# Designing a nanobody against a Proteus mirabilis SPOR domain-containing protein

Target, a SPOR domain-containing protein: PQPVSSSIAIAQGYYVQVGALSNQTNAQTWLTELTNALNTQGVINTTDGLHKVQLGPYSSKAQAETIKSALKQSKNIDGFIVSQ

Starting nanobody, numbered sequentially along its chain: QVQLVESGGGLVQAGGSLRLSCAASRRTDSILAMAWFRQAPGKEREFVAKISLFGSSTTYGDSVKGRFTISRDNAEYLVYLQMDSLKPEDTAVYYCAADVLVRSGGRFLLSDYWGQGTQVTVSS

In silico complex, binder last:
């Protein structure tokens, strides 16, 4: 028997991870900026004291790849795709 | 590893002005943005201002819009925070942050580095 899944607060799907920031307020500022700039949604996924900025969820890897490319073009950030 | 040094803090009367400076190490050219945050005793750290080092785009926290101006030196990794019309509620430790693209596994990923902070005290 495994403990209850910790992913209930984070919807299943593909995400584009942007970075892992040490400060929660800074992470939220980036999340707000990026979701507005890319007209998309996202979450902050906190693990081991690091605040991972993740765009998504996306229903397909292809959609996530499109967002990853837009992130690179607008912010020069090489995000990477994770699934939850 | 970006190192940040803030300066320019001090004691000022309400209605007065101060200019903070933040210098980032010159050996990194991966700095995407620089920002100011502040933390008053007993409060959470609050966003103040951010400047993108591409295109000089700026963003301000609601509590400081119209009174504070963030700017940068084009030739150096220096960022300034001009603080005008200061109020006692602006009293805080002001922290400089740099949002940096760090090379990891052949990718440039966003990370942040922070200065030690500089105290600003606004007397009534």
């Amino acid at each position: 028997p495994q403990p209850v899944s910790s992913s209930i607060a984070i919807a299943q799907g593909y995400y584009v991870q942007v970075g892992a920031l040490s400060n929660q307020t800074n992470a939220q500022t980036w999340l707000t900026e990026l979701t507005n700039a890319l007209n998309t949604q996202g979450v902050i996924n906190t693990t081991d004291g690091l605040h991972k900025v993740q765009l998504g969820p996306y229903s397909s890897k292809a959609q996530a790849e499109t967002i990853k490319s837009a992130l690179k073009q607008s912010k020069n950030i090489d995000g990477f795709i994770v699934s939850q | 590893q970006v190192q940040l040094v803030e300066s320019g803090g001090g004691l000022v009367q309400a209605g007065g002005s101060l200019r903070l400076s933040c210098a980032a190490s010159r050996r990194t050219d991966s700095i995407l943005a620089m920002a100011w945050f502040r933390q008053a005793p007993g409060k959470e750290r609050e966003f103040v201002a951010k400047i993108s080092l591409f295109g000089s785009s700026t963003t301000y926290g609601d509590s400081v819009k119209g009174r504070f101006t963030i700017s940068r030196d084009n030739a150096e990794y220096l960022v300034y925070l001009q603080m005008d019309s200061l109020k006692p509620e602006d009293t805080a430790v002001y922290y400089c942050a740099a949002d940096v693209l760090v090379r990891s596994g052949g990718r440039f990923l966003l990370s942040d580095y922070w200065g030690q902070g500089t105290q600003v005290t606004v007397s009534s």

Every structure and every gain or loss in binding described here is computed, not measured.

## 1. L32F/L109R

Problem: Does L32F/L109R in the starting nanobody, our first baseline, favour or disfavour binding?

Solution: It is predicted to disfavour binding strongly. Binder L32 in CDR1 rests against target W30 and I77, and binder L109 in CDR3 against target F80. The variant has no reliable pose; added bulk or charge may disturb these nonpolar contacts.

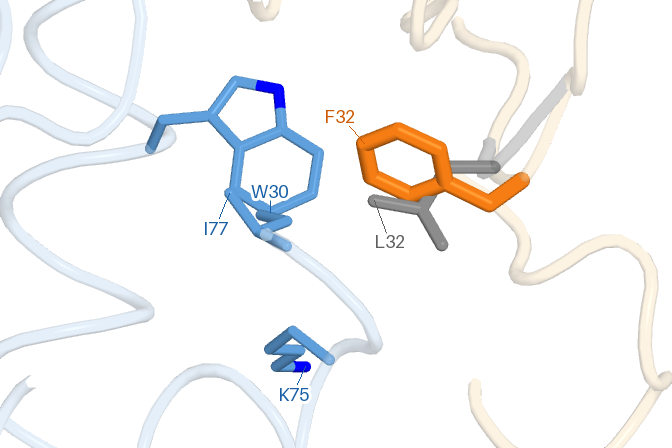
L32F on the baseline pose near target W30, K75 and I77, with the old side chain grey, the new orange and target residues blue. Throughout, dashed lines are the polar contacts of just the one model drawn; the discussion ignores those that don't recur across predictions.

## 2. L101F/D112N

Problem: Does the L101F/D112N variant bind less or more avidly than the baseline?

Solution: Far less avidly, by prediction. In the baseline's CDR3, L101 touches target I77, while D112 hydrogen-bonds to target S22 and N26. Neutral asparagine may accept those bonds less well, but no dependable complex emerges, and either substitution could be responsible.

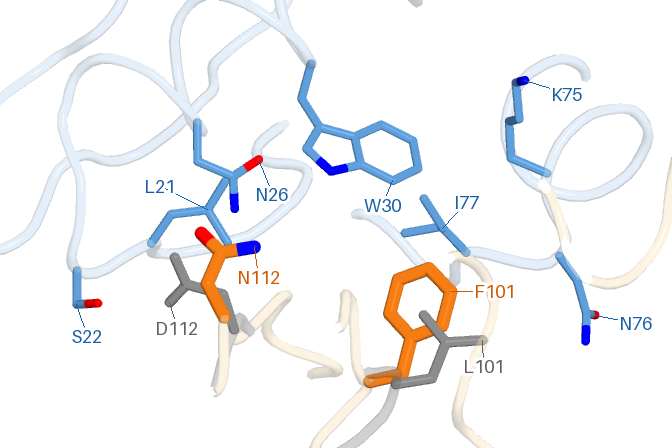
L101F/D112N on the baseline pose, near target S22, N26 and I77.

## 3. D99E/F108V

Problem: Is D99E/F108V something I'd regret ordering?

Solution: Probably; predicted binding gets much worse. In CDR3, E99 keeps the hydrogen bonds to target N26 and W30, and V108 keeps the backbone bonds to target D78. Binder D112 loses its packing against target S22, but the contacts hardly explain so large a drop.

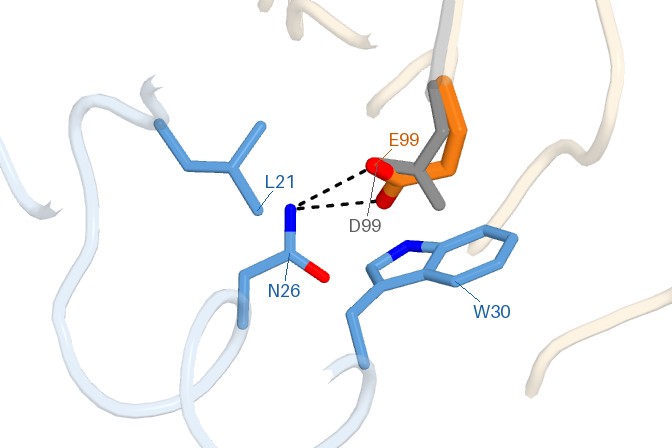
D99E beside target L21, N26 and W30.

## 4. L110N/D112I

Problem: Is L110N/D112I likely to make the binder stickier?

Solution: No, it is predicted to be far less sticky. Binder L110 pairs its backbone with target strand residues V18 and A20, and nestles against target V18, L21 and W30. The design puts a polar group in that greasy site and strips binder position 112 of its hydrogen-bonding side chain. Either could explain why it cannot be placed reliably.

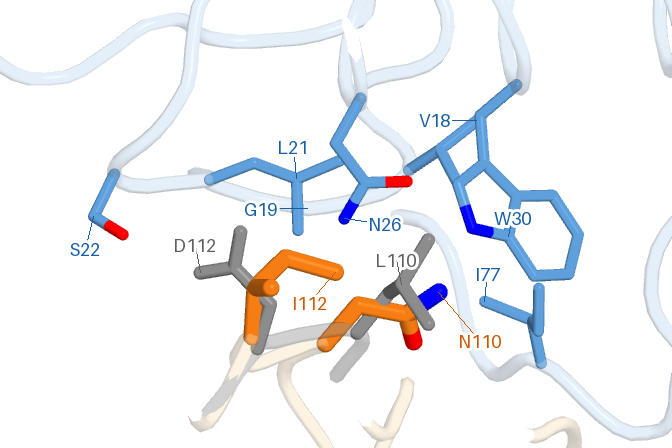
L110N/D112I on the baseline pose, near target V18, L21, S22 and W30.

## 5. L32Y/L109I

Problem: Does L32Y/L109I favour or disfavour binding?

Solution: It strongly disfavours predicted binding, and no convincing pose is found. Tyrosine may be too large for leucine's place against target W30 and I77, or isoleucine, which branches nearer the backbone, may fit poorly against target F80.

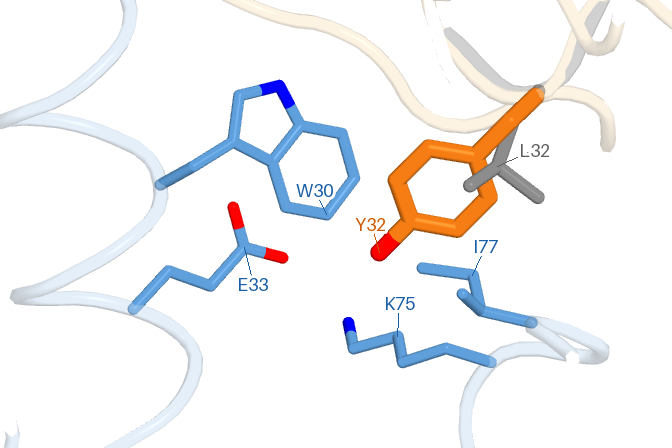
L32Y on the baseline pose, near target W30, E33 and I77.

## 6. R107W/S111M

Problem: Would you expect R107W/S111M to bind less or more avidly than the baseline?

Solution: Much less avidly, as modelled. In CDR3, W107 lies against target F80 as arginine did, and M111, like serine, only grazes target A20 and L21. The larger side chains find no new partners, and binder L110 loses target L21, though these small changes leave the size of the loss unexplained.

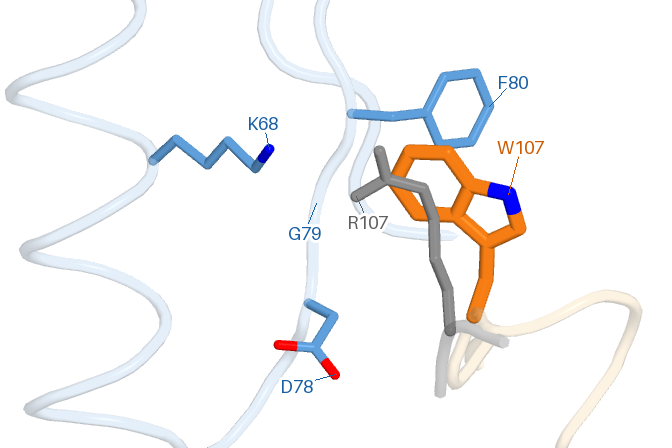
R107W beside target D78, G79 and F80.

## 7. L32I/D112S

Problem: Would I regret ordering L32I/D112S?

Solution: Probably; computed binding falls sharply, leaving the pose uncertain. Serine is shorter than aspartate and uncharged, so it may fail to bridge target S22 and N26. The reshaped side chain beside target W30 and I77 could also contribute.

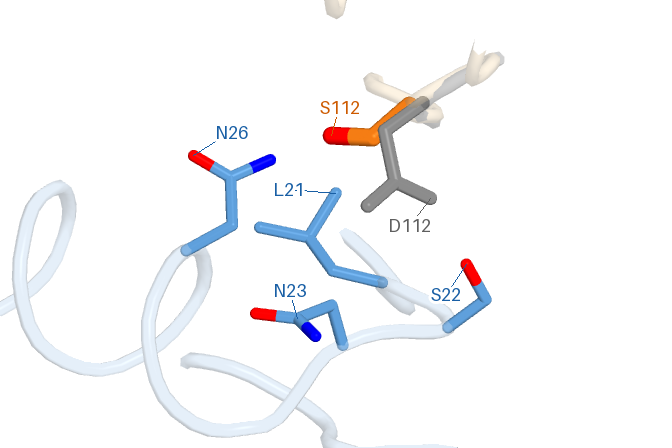
D112S on the baseline pose, near target S22, N23 and N26.

## 8. L101F/F108L

Problem: Is L101F/F108L likely to make the nanobody stickier?

Solution: No, it is expected to be less sticky. Binder F101 reaches target N76 as well as I77. Binder L108 keeps its backbone pairing with target D78 and leans against it, but loses another hydrogen bond to that residue. Touching more of the target does not guarantee an improvement.

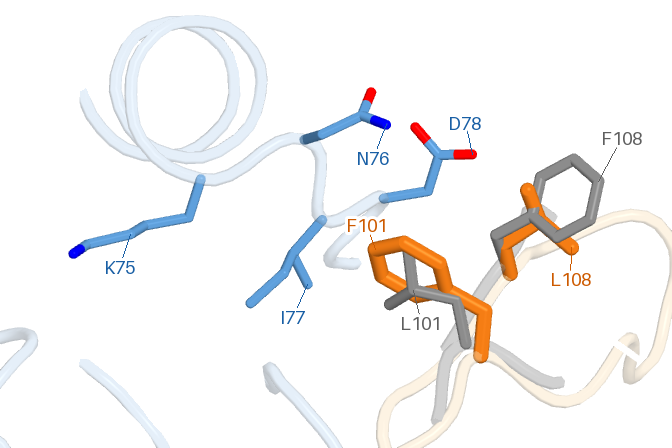
L101F/F108L beside target N76, I77 and D78.

## 9. L101K/F108L

Problem: Does L101K/F108L favour or disfavour binding?

Solution: It favours predicted binding, and both substitutions enter the baseline. Binder K101 lies along target N76 and I77, and L108 preserves the backbone hydrogen bonds to target D78. Binder R107 and L109 gain contact with target D78 and G79 respectively, while binder D112 loses packing against target S22.

This design differs from design 8 only at position 101, so lysine outperforms phenylalanine here. Its flexible chain and positive tip plausibly suit a target loop carrying the acidic D78.

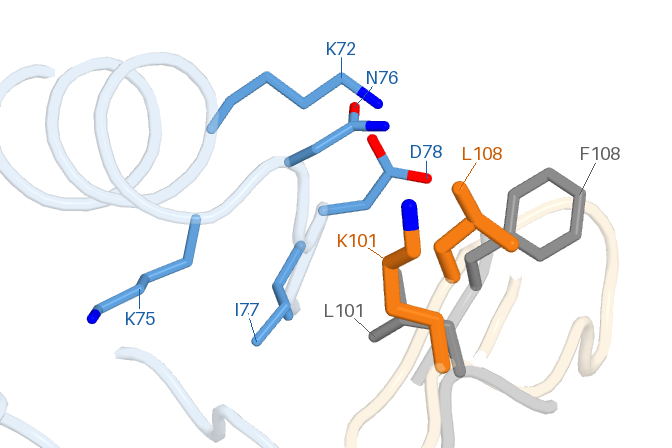
L101K/F108L beside target K72, N76, I77 and D78.

## 10. L32I/D112E

Problem: Does the L32I/D112E variant bind less or more avidly than the new baseline?

Solution: Far less avidly, in the prediction. Binder I32 keeps target W30 but loses I77. Binder E112 retains aspartate's hydrogen bonds and adds one to the backbone of target N23. The longer side chain may be harder to accommodate, but the contacts give no clear cause.

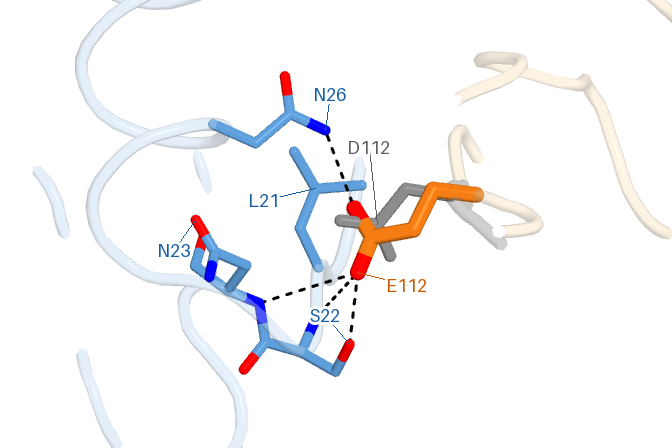
D112E beside target S22, N23 and N26.

## 11. L108V/L110V

Problem: Is L108V/L110V an order I'd regret, binding-wise?

Solution: Probably; modelled binding is much worse. Both valines keep their backbone hydrogen bonds, but binder V110 trades target L21 for I77. Binder L32 also loses target I77, and binder K101 loses target N76. Backbone pairing seems insufficient when shorter side chains rearrange the packing around it.

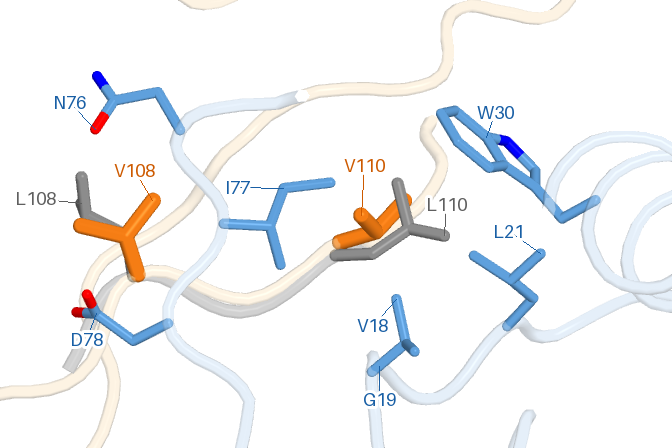
L108V/L110V beside target L21, W30, I77 and D78.

## 12. S111F/D112N

Problem: Is S111F/D112N likely to make the binder stickier?

Solution: No, it is computed to be far less sticky, with no trustworthy pose. Binder S111 only brushes target A20 and L21, and a ring may not fit there. D112N also appeared in design 2, which casts suspicion on removing the charge beside target S22 without isolating that effect.

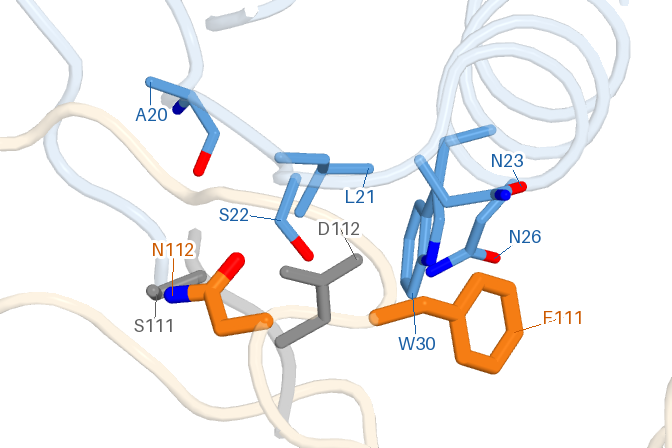
S111F/D112N on the baseline pose, near target A20, L21, S22 and N26.

## 13. L32I/L109Y

Problem: Does L32I/L109Y favour or disfavour binding?

Solution: It is predicted to favour binding, and both substitutions join the baseline. Binder Y109 keeps target F80 and exchanges G79 for G19 and A20, small residues that plausibly leave a flat surface for a ring. Binder I32 leaves target W30 to touch N76 alongside I77, while binder A33 takes up contact with target W30.

Binder K101 no longer rests on target N76 and I77; it forms a salt bridge with target D78, although the positive target K72 is close. L32I also appeared in designs 7 and 10, so Y109 is the tempting explanation, but those designs altered binder D112 too, and the credit cannot be divided.

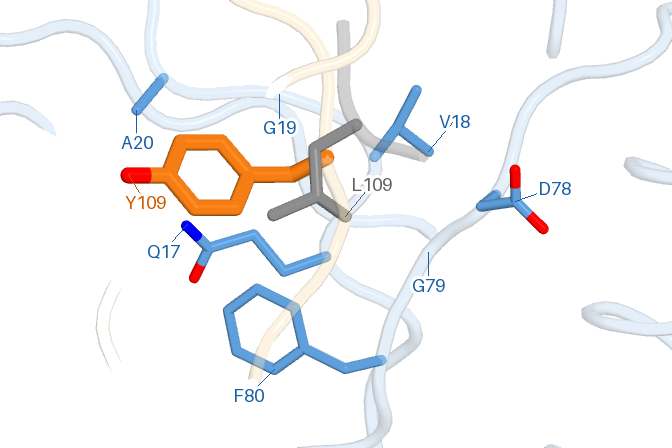
L109Y beside target G19, A20 and F80.

## 14. K50E/R107H

Problem: Will K50E/R107H bind less or more avidly than this baseline?

Solution: Far less avidly, by prediction, and its placement is unresolved. Binder K50 in CDR2 touches target W30 and forms a salt bridge with target E33, which glutamate would probably repel. Histidine at binder position 107 may also weaken the contact with target F80.

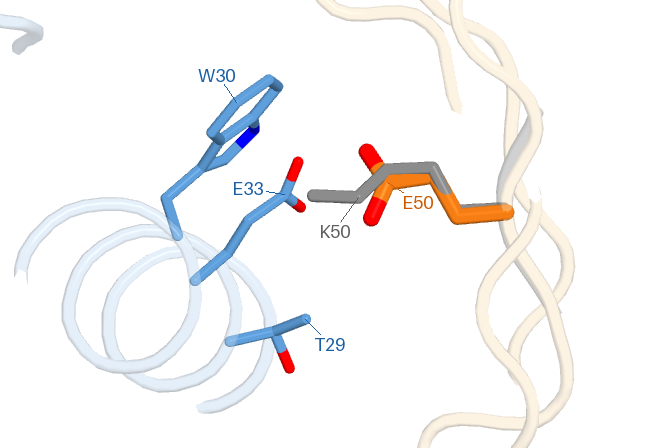
K50E on the baseline pose, near target T29, W30 and E33.

## 15. R107F/Y109V

Problem: Is R107F/Y109V something I'd regret ordering?

Solution: Probably; expected binding drops steeply. Binder F107 makes no lasting contact, and V109 keeps only target A20, so neither holds target F80. The pose shifts, and binder I32 and A33 lose their contacts too. Covering target F80 may help seat the whole nanobody.

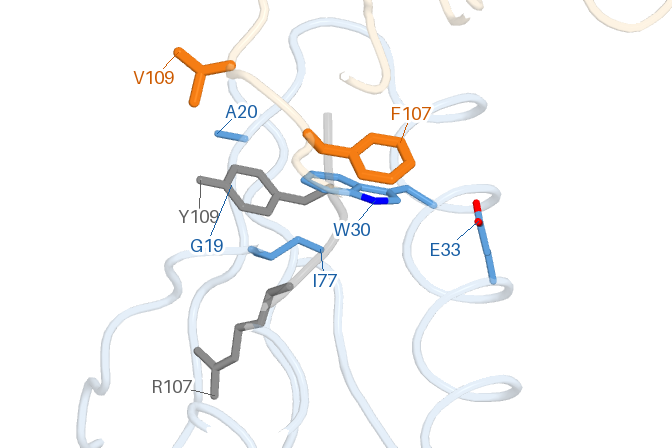
R107F/Y109V near target G19, A20 and W30, with the baseline binder laid onto the variant's pose.

## 16. K50Q/Y109I

Problem: Is K50Q/Y109I likely to make the nanobody stickier?

Solution: No, it is predicted to be much less sticky, and no reliable complex results. Glutamine cannot form a salt bridge with target E33, and isoleucine lacks the broad ring that spans target G19, A20 and F80. Either loss might be enough.

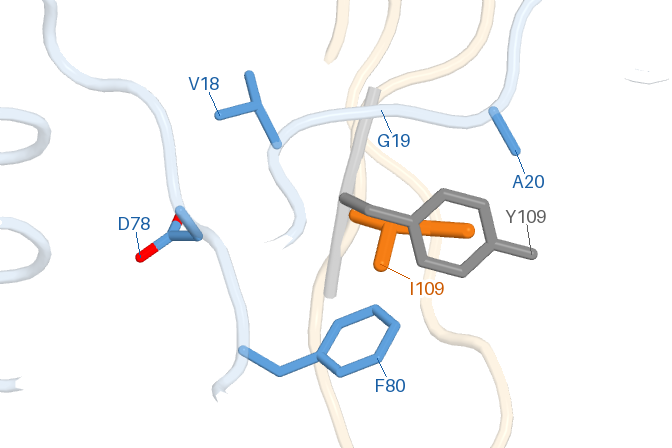
Y109I on the baseline pose, near target G19, A20 and F80.

## 17. K101L/L108F

Problem: Does K101L/L108F favour or disfavour binding?

Solution: It strongly disfavours computed binding, leaving no clear pose. Reversing design 9 removes the salt bridge to target D78 and puts a ring where binder L108 touches that residue. The result is the starting nanobody plus L32I/L109Y, so that pair appears to depend on one or both earlier substitutions.

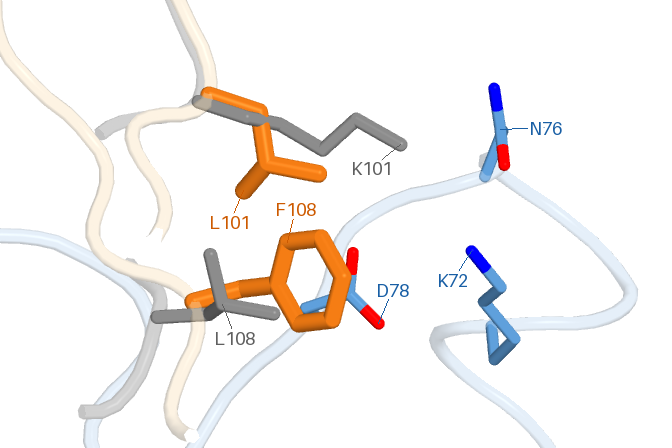
K101L/L108F on the baseline pose, near target K72, N76 and D78.

## 18. D99A/K101L

Problem: Does the D99A/K101L variant bind less or more avidly than the baseline?

Solution: Much less avidly, as modelled. Binder A99 still touches target W30 but loses the hydrogen bonds to it and to target N26. Binder L101 returns to target N76 and I77, giving up the salt bridge. The lost polar contacts seem to outweigh the backbone bonds that binder L108 regains with target D78.

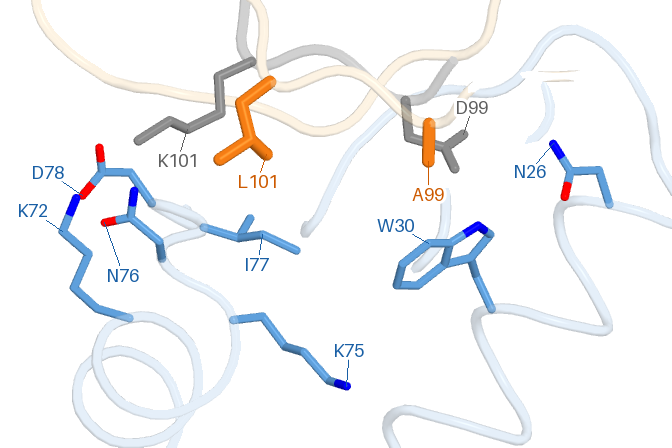
D99A/K101L beside target N26, W30, I77 and D78.

## 19. T59I/D112T

Problem: Would I regret ordering T59I/D112T?

Solution: Probably; predicted binding is far worse, with no dependable pose. Binder T59 in CDR2 has no consistent target contact, so the likelier cause is threonine failing to reproduce aspartate's bonds to target S22 and N26. An indirect effect of T59I remains possible.

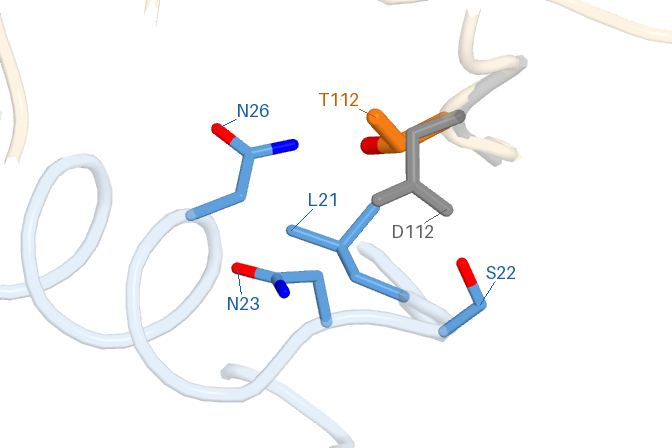
D112T on the baseline pose, near target L21, S22 and N26.

## What the target wants

Design 13 is the best overall, carrying L32I/L101K/F108L/L109Y. It is predicted to bind far better than the starting nanobody, with a confidently modelled interface.

Final sequence: QVQLVESGGGLVQAGGSLRLSCAASRRTDSIIAMAWFRQAPGKEREFVAKISLFGSSTTYGDSVKGRFTISRDNAEYLVYLQMDSLKPEDTAVYYCAADVKVRSGGRLYLSDYWGQGTQVTVSS

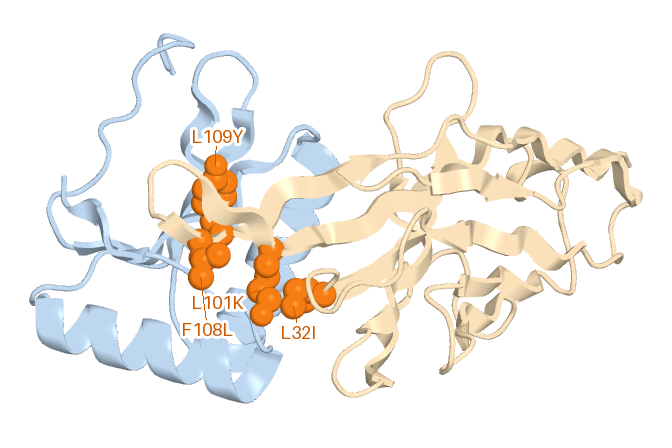
The final complex, with the target pale blue, the binder pale orange and the L32I/L101K/F108L/L109Y side chains as orange spheres.

Substitutions came in pairs, so most preferences at single positions are inferences. The predictions favour a CDR3 that pairs with target V18 and A20 through the backbone of binder L110, whose nonpolar side chain meets target W30 and I77. Beside it, they favour tyrosine at binder position 109, covering target G19 and A20 and sharing target F80 with binder R107.

The favoured polar anchors are short acids and long bases: binder D99 bonds to target N26 and W30, binder D112 to target S22 and N26, and binder K50 and K101 pair with target E33 and D78 respectively. Aliphatic binder residues I32 and L108 suit the target's N76–D78 loop, while framework aromatics F37, F47 and W114, never varied, cover target N23, T25, N26 and T29.

The predictions argue against replacing either aspartate, even with glutamate, or removing either lysine's charge. They also discourage aromatic rings at binder positions 32, 101 and 107, bulk at 111, and valine, isoleucine or arginine at 109, and they favour keeping leucine over a shorter or polar residue at 110.